# Side-chain swaps in an antibody Fv against GlpE

The target was GlpE, a bacterial thiosulfate sulfurtransferase.

Target sequence: MNDQKPFSPQDIRPAAGYAGDITPQKAWEWVHQDKALLIDVRTSAELAWVGYVPGGVHIAWKEWPGMVGNEQFDHRLEEVAPDLTRPLLFLCRSGQRSVFAAQRATALGYTAAYNILDGFEGVLDAHGHRNTVSGWRSLDLPWQQG

Starting Fv: VH: QVQLQESGPGLVKPSETLSLTCTVSGFSLTNSVLHWVRQAPGKGLEWLGVIHGAGTTYYNTPFTSRLTISVDTSKNQFSLKLSSVTAADTAVYYCARQEGITKIHWGQGTLVTVSS VL: EIVLTQSPDFQSVTPKEKVTITCRASQSIFSYLHWYQQKPDQSPKLLIKHASTLVSGIPSRFSGSGSGTDFTLTINSLEAEDAATYYCQQRLEIEWTFGQGTKLEIK

The predicted pose of the binder on its target:
């Protein structure tokens, strides 16, 4: 679990085991300014049917069917980000798989691995719906669909 | 050329603090990934810890109460301090710079003996 | 904590023989295992990365296999210069763990 510090949606919040949590808005700002690499760790199916961020790199953390871990994660990460100091912003559906990806990148030696809070679709609302209260897509940040 | 050179005392008394310095040449320590690993005589390799970027450290769990790793970028040095040493801390100590996921530059190692 | 157990601890070998060294992890580490060679009075040298990928400049007589919990380093025609201690290392976690080592000596 994270440090007890208060969350600030306009800030980058440090975390144990990786560089920190970052809001989708700040993540877009860094990507747009070419200061960081966005890495979508969702399944291939999610990118195909739910949508994706243009210009991001796809490295699944787990894959369907069965949500089996991606044994090529380290190799793919090294291919797209050979510089251990390159800021990396990990995106998943709602901000959970991307924590594991950021932690893995940190264990590999990356010094600036961040988790994008709330992910692409955001958290569930009171009615069990996503994309209503948080997340990349609900904030009208750049995204596309196949 | 990247080079790492460990230095420090060869002998430390029990209960005192072991202090080692690793000097890196060939580029700056800023945003480097730097490890300490030790090897007791006739034994295997034991990872001690790493310092990432501007100061974030991760220590091997048994050493968290005794170990400090730090960086002095103005001198191109990073250091290890291990407090309350015993004979079990006698080892060759290596510093290492991580340049990629698997690309590691190792120092030559320096023997530290803990003895009365 | 991930524990790596190598086998054997020691092996006396004849040149030209095939040598097999095993490493067993206490839990799945997928393919996040590396093999090192260490000669007397030298720092460790990486031989195999990610369980099976031979590092550039390492002779092709070295190979690695395995995933999950069971891994093997193979030397497919031992040469005298291969007398050394061999270590497996896991890189799944930020804390590095090494196996206890396997010492190879020439008969």
């Amino acid at each position: 679990m994270n440090d007890q510090k208060p969350f600030s949606p306009q800030d980058i919040r440090p975390a144990a085991g990786y560089a920190g949590d970052i809001t989708p808005q700040k993540a877009w700002e860094w990507v747009h300014q070419d200061k960081a690499l966005l890495i979508d760790v969702r399944t291939s199916a999610e990118l195909a049917w739910v949508g994706y961020v243009p210009g991001g790199v796809h490295i699944a953390w787990k894959e369907w069917p069965g949500m089996v871990g991606n044994e090529q994660f380290d190799h793919r990460l090294e291919e797209v980000a050979p510089d251990l100091t390159r800021p990396l912003l990990f995106l998943c559906r709602s901000g959970q798989r991307s924590v594991f990806a950021a932690q893995r990148a940190t264990a590999l030696g990356y010094t600036a691995a961040y988790n994008i809070l709330d992910g692409f679709e955001g958290v569930l609302d009171a009615h069990g719906h996503r994309n209503t209260v948080s997340g990349w897509r609900s904030l009208d940040l750049p995204w596309q669909q196949g | 050329q990247v080079q790492l050179q460990e230095s420090g005392p060869g002998l430390v008394k029990p209960s005192e603090t072991l202090s080692l310095t690793c000097t890196v040449s060939g580029f700056s320590l800023t945003n480097s990934v730097l490890h300490w690993v030790r090897q007791a005589p006739g034994k295997g390799l034991e990872w001690l810890g790493v310092i990432h970027g501007a100061g974030t450290t991760y220590y091997n769990t048994p050493f968290t109460s005794r170990l400090t790793i730090s960086v002095d970028t103005s001198k191109n040095q990073f250091s290890l301090k291990l407090s309350s040493v015993t004979a079990a801390d006698t080892a060759v100590y290596y510093c290492a710079r991580q340049e990629g996921i698997t690309k590691i530059h190792w120092g030559q190692g320096t023997l530290v003996t803990v003895s009365s | 904590e991930i524990v790596l157990t190598q086998s054997p601890d020691f092996q006396s070998v004849t040149p030209k023989e095939k040598v097999t060294i095993t490493c067993r992890a206490s839990q799945s580490i997928f393919s996040y295992l590396h093999w090192y060679q260490q000669k007397p009075d030298q720092s460790p040298k990486l031989l195999i990365k990610h369980a099976s990928t031979l590092v550039s400049g390492i002779p092709s007589r070295f190979s690695g296999s395995g995933s999950g919990t069971d891994f093997t380093l193979t030397i497919n025609s031992l040469e005298a210069e291969d007398a050394a201690t061999y270590y497996c290392q896991q890189r799944l976690e930020i804390e590095w763990t090494f196996g206890q080592g396997t010492k190879l000596e020439i008969k």

The site spanned two GlpE helices, one bearing acidic D74 and E78, the other R104, T106, A107 and L108. Adjoining loops supplied L84, T85 and G109 to T111. Numbering is sequential along each chain, and residues without a heavy-chain or light-chain label belong to GlpE.

All structures and outcomes here were predicted by computation, and none was checked by experiment. Each design was built on the best one so far, called the reference, and compared with it.

## 1. Light-chain E93K + I94A

Light-chain I94 rested against A107, which light-chain E93 only grazed. Predicted affinity was lower after the swaps. Both contacts persisted, though alanine may have covered A107 less fully; the charge reversal could also have contributed.

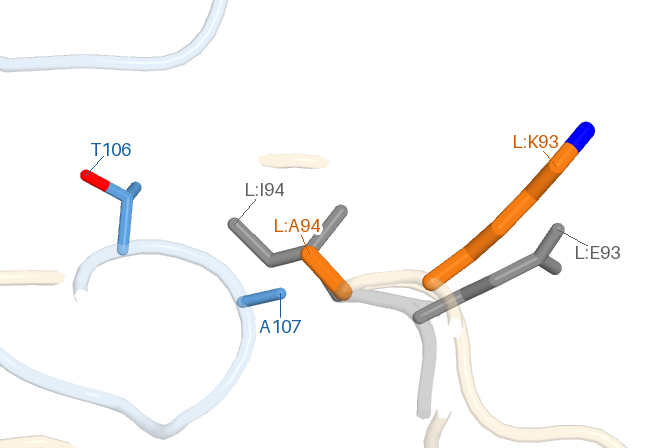
Light-chain E93K + I94A beside T106 and A107, with old side chains gray, new ones orange and target residues blue. In every panel, a dashed line is a polar contact in that particular model; the text follows the consensus of the predictions, so the two can differ.

## 2. Heavy-chain N31P + light-chain R91G

Heavy-chain N31 lay against T85, and the light-chain R91 backbone hydrogen-bonded to R104. The pair was computed to be unfavorable. Glycine kept that bond and proline met L84, but the Fv shifted: heavy-chain Q98 left L84 and traded its bond to the L108 backbone for one to A107, while heavy-chain I101 lost E78. Altered loop flexibility was a plausible cause.

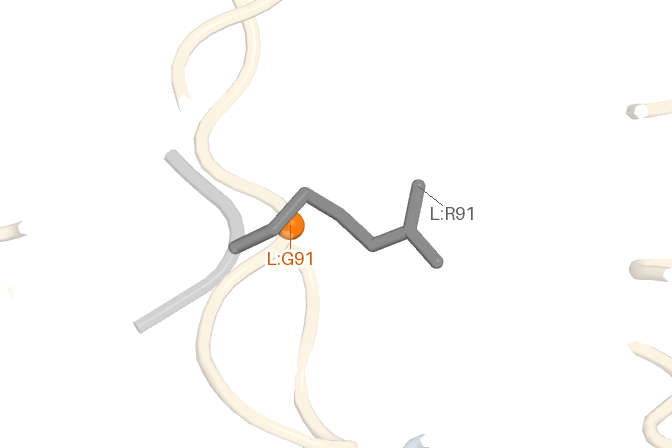
Light-chain R91G, with the earlier binder superimposed on the new pose.

## 3. Heavy-chain Q98N + light-chain R91D

Heavy-chain Q98 touched L84 and hydrogen-bonded to the L108 backbone; light-chain R91 held R104 through its own backbone. Predicted affinity was far lower. Aspartate added a salt bridge to R104, but asparagine made no lasting contact and the binder moved. The shorter amide probably could not reach L108, although neither swap was tried alone.

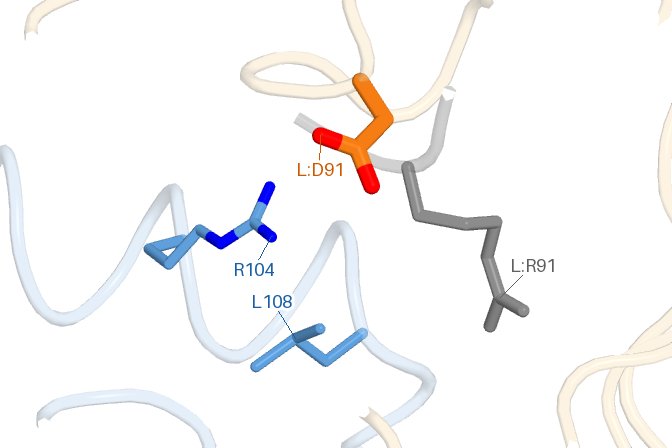
Light-chain R91D with R104 and L108.

## 4. Heavy-chain T30S + light-chain L92E

Heavy-chain T30 had no stable partner on GlpE, while the light-chain L92 backbone bonded to R104. These swaps were computed to be unfavorable. The contacts stayed the same and offered no explanation.

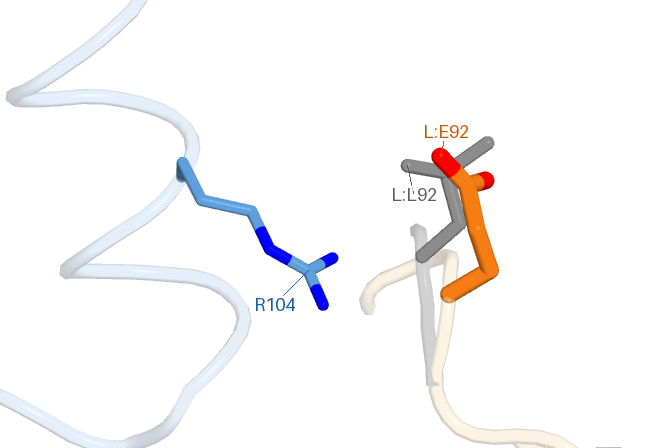
Light-chain L92E beside R104.

## 5. Heavy-chain Q98I + light-chain L92Y

Heavy-chain Q98 engaged L84 and L108, and light-chain L92 made its backbone bond to R104. Predicted affinity was much lower, and the Fv could not be placed reliably. Isoleucine's side chain cannot hydrogen-bond, which may have mattered, as may the bulk of tyrosine.

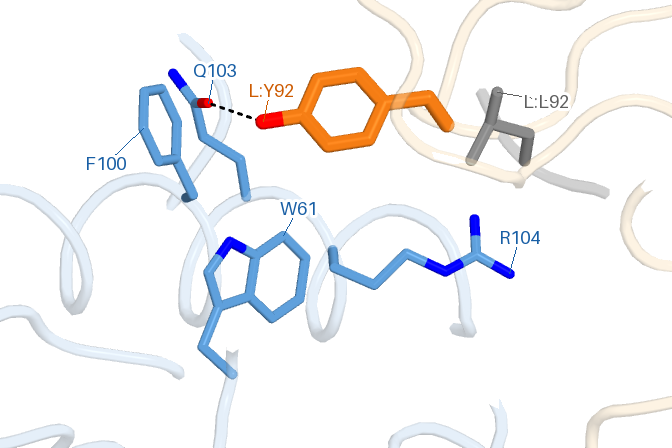
Light-chain L92Y with W61, F100, Q103 and R104.

## 6. Heavy-chain H52L + I101A

Heavy-chain H52 lay across T106, G109 and T111, and heavy-chain I101 nestled among E78, L108 and Y110. Replacing both was computed to be strongly unfavorable. No dependable binding arrangement emerged, perhaps because two packing patches were disturbed at once.

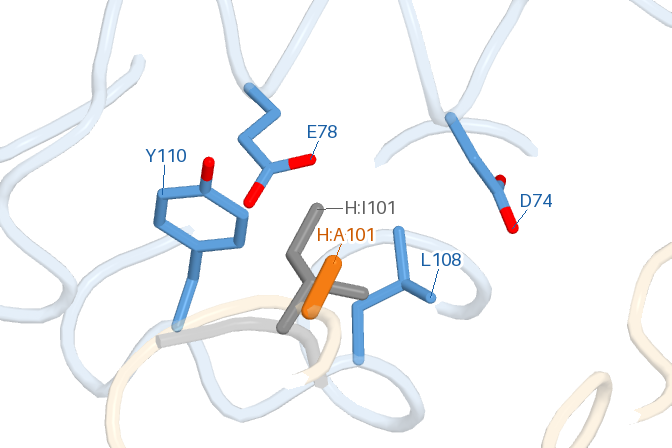
Heavy-chain I101A, overlaid on the earlier pose, with D74, E78, L108 and Y110.

## 7. Heavy-chain N31D + light-chain H50T

Heavy-chain N31 contacted T85, and light-chain H50 brushed D74. This design had lower predicted affinity. Aspartate stayed on T85, but threonine made no steady contact. Losing the histidine or adding negative charge toward a partly acidic site could have been responsible.

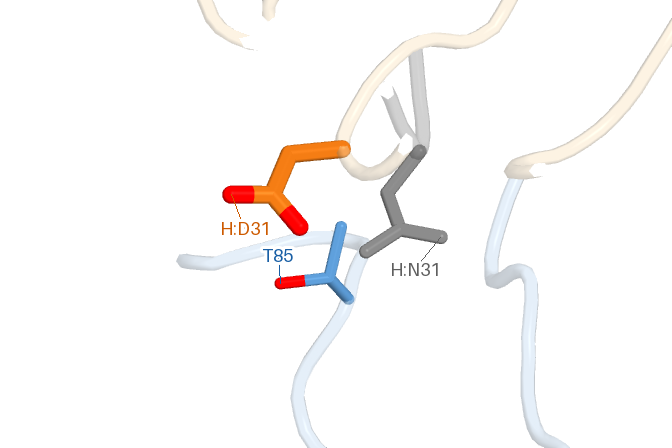
Heavy-chain N31D beside T85.

## 8. Heavy-chain N31K + G100S

In the starting Fv, still the reference, heavy-chain N31 met T85 and heavy-chain G100 just reached L84. The pair was computed to be favorable and became the reference. Lysine retained T85, and serine lightly touched E78, P82 and L84. A small hydroxyl near E78 may have helped, as may the added positive charge.

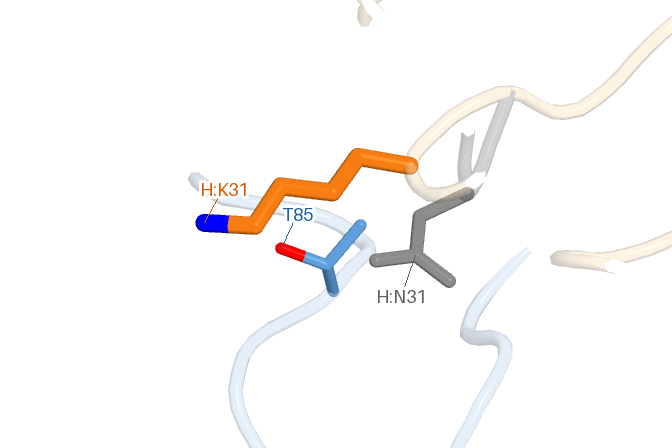
Heavy-chain N31K beside T85.

## 9. Heavy-chain S100T + I101L

Heavy-chain S100 skimmed E78, P82 and L84, while heavy-chain I101 sat against E78, L108 and Y110. Predicted affinity came out lower. Leucine kept the same partners and threonine lost only the faint P82 contact, hinting that this loop was sensitive to side-chain shape.

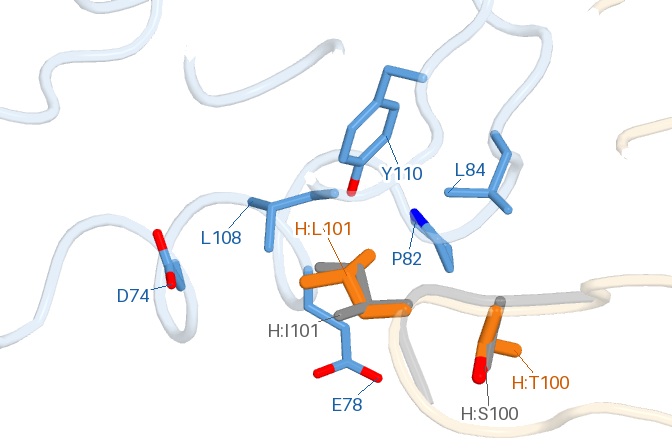
Heavy-chain S100T + I101L with D74, E78, P82, L84, L108 and Y110.

## 10. Heavy-chain Q98H + S100N

Heavy-chain Q98 supplied L84 packing and the L108 hydrogen bond, with heavy-chain S100 loosely against E78, P82 and L84. The combination was computed to be highly unfavorable. Both new residues made only glancing contacts, and the bond disappeared. Histidine's ring probably could not reproduce glutamine's geometry.

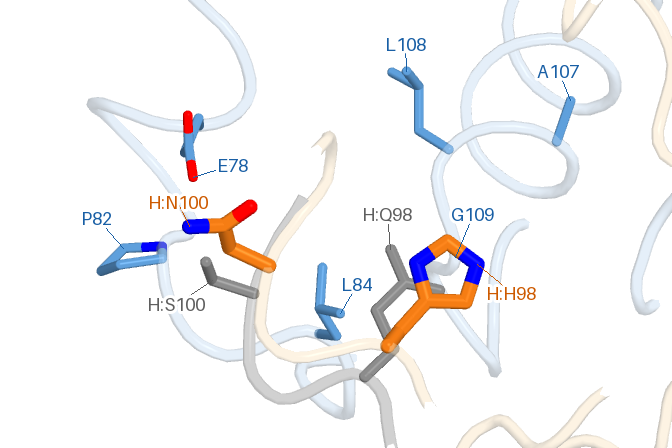
Heavy-chain Q98H + S100N with E78, P82, L84, A107, L108 and G109.

## 11. Heavy-chain V33Y + light-chain L92P

Heavy-chain V33 grazed L84, G109 and T111; light-chain L92 bonded to R104 through its backbone. Predicted affinity was far lower, with no trustworthy pose. Tyrosine may have crowded the target loops, or proline may have distorted the backbone that held R104.

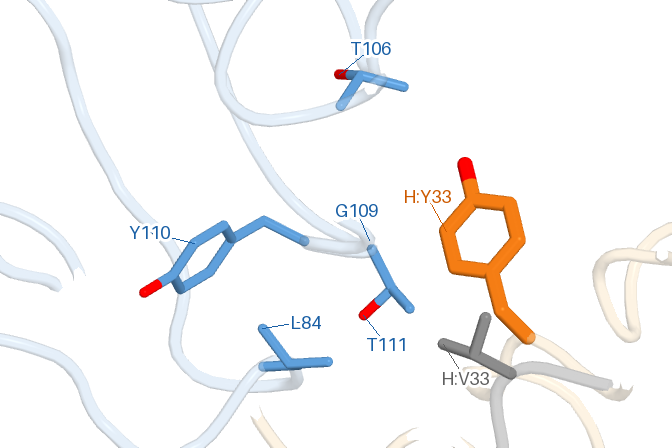
Heavy-chain V33Y with L84, T106, G109, Y110 and T111.

## 12. Heavy-chain I104F + light-chain Y32R

Heavy-chain I104 had no persistent target contact, whereas light-chain Y32 leaned on D74 and R104. Predicted affinity was higher, and both swaps entered the reference. Phenylalanine remained off the interface. Arginine kept both neighbors and formed a salt bridge with D74, which plausibly outweighed repulsion from nearby R104. Elsewhere, heavy-chain T102 gained a hydrogen bond to E78, light-chain S31 gained one to E71, and light-chain H50 met H75. An indirect contribution from phenylalanine could not be excluded.

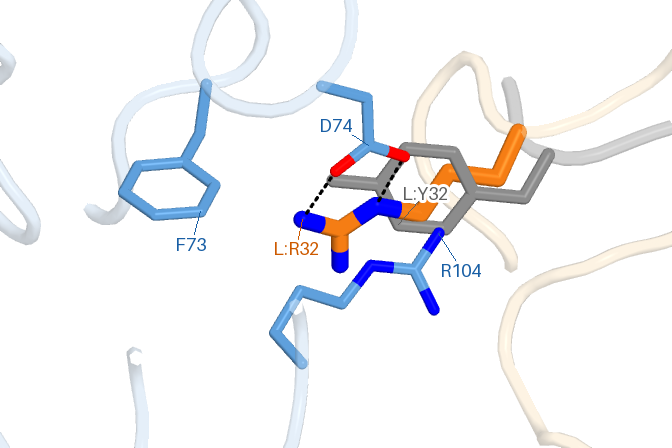
Light-chain Y32R with F73, D74 and R104.

## 13. Heavy-chain G53P + light-chain L92E

Heavy-chain G53 lacked a steady contact, and light-chain L92 still made its backbone bond to R104. Computed to be favorable, this pair was carried forward. Proline settled against T111 and glutamate preserved the bond, while heavy-chain K31 lost T85 and heavy-chain Y58 lost T106. Since light-chain L92E had been part of unfavorable design 4, proline's packing or stiffness seemed the likelier cause, though glutamate might have benefited from the new light-chain R32.

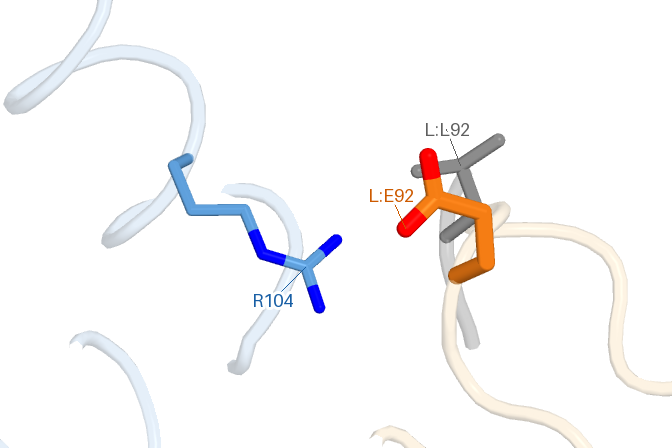
Light-chain L92E next to R104.

## 14. Heavy-chain L29I + G55R

Neither original residue touched GlpE consistently. Predicted affinity was essentially unchanged, and the reference was kept. The replacements also found no partner, in keeping with positions outside the interface.

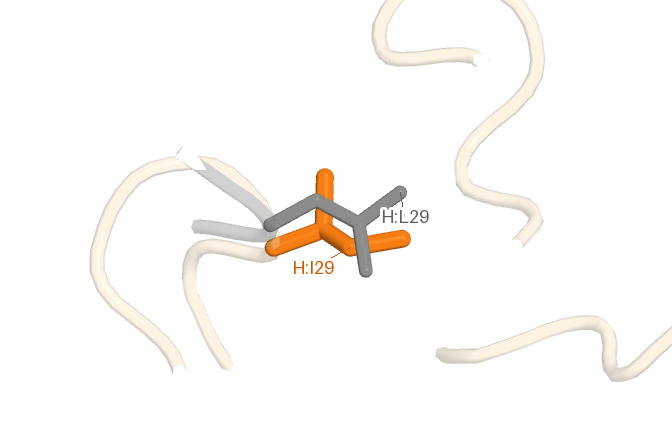
Close-up of heavy-chain L29I.

## The resulting Fv and what the predictions favored

Design 13 was best overall, with far higher predicted affinity than the start and a confidently modelled interface. It carried heavy-chain N31K + G53P + G100S + I104F and light-chain Y32R + L92E.

Final Fv: VH: QVQLQESGPGLVKPSETLSLTCTVSGFSLTKSVLHWVRQAPGKGLEWLGVIHPAGTTYYNTPFTSRLTISVDTSKNQFSLKLSSVTAADTAVYYCARQESITKFHWGQGTLVTVSS VL: EIVLTQSPDFQSVTPKEKVTITCRASQSIFSRLHWYQQKPDQSPKLLIKHASTLVSGIPSRFSGSGSGTDFTLTINSLEAEDAATYYCQQREEIEWTFGQGTKLEIK

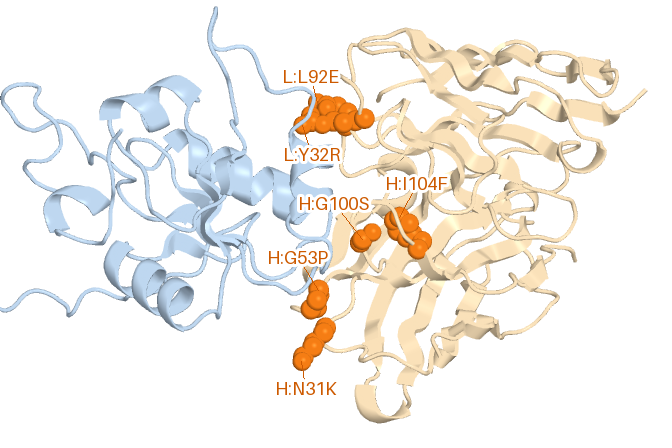
The final complex, with GlpE pale blue, the Fv pale orange and side chains changed from the start as orange spheres.

The predictions favored basic and hydrogen-bonding groups facing GlpE's acidic helix. Light-chain R32 paired with D74, while E78 formed a salt bridge with light-chain K49 and hydrogen bonds with light-chain H50 and heavy-chain S100 and T102.

Around L108, they favored glutamine at heavy-chain 98 to reach the target backbone, and isoleucine at heavy-chain 101 to fit against L77, L108 and Y110. Modestly sized residues covered the neighboring surface: heavy-chain V33 on G109, heavy-chain H52 on T106, heavy-chain P53 on T111 and light-chain I94 on A107. R104 was held by the backbone at light-chain 91 and 92, where loop shape probably mattered more than charge.

Swaps always came in pairs, so individual effects remained inferences. With that caveat, the predictions argued against replacing heavy-chain Q98 or H52, shrinking or reshaping heavy-chain I101, enlarging heavy-chain V33, and placing proline or tyrosine at light-chain 92.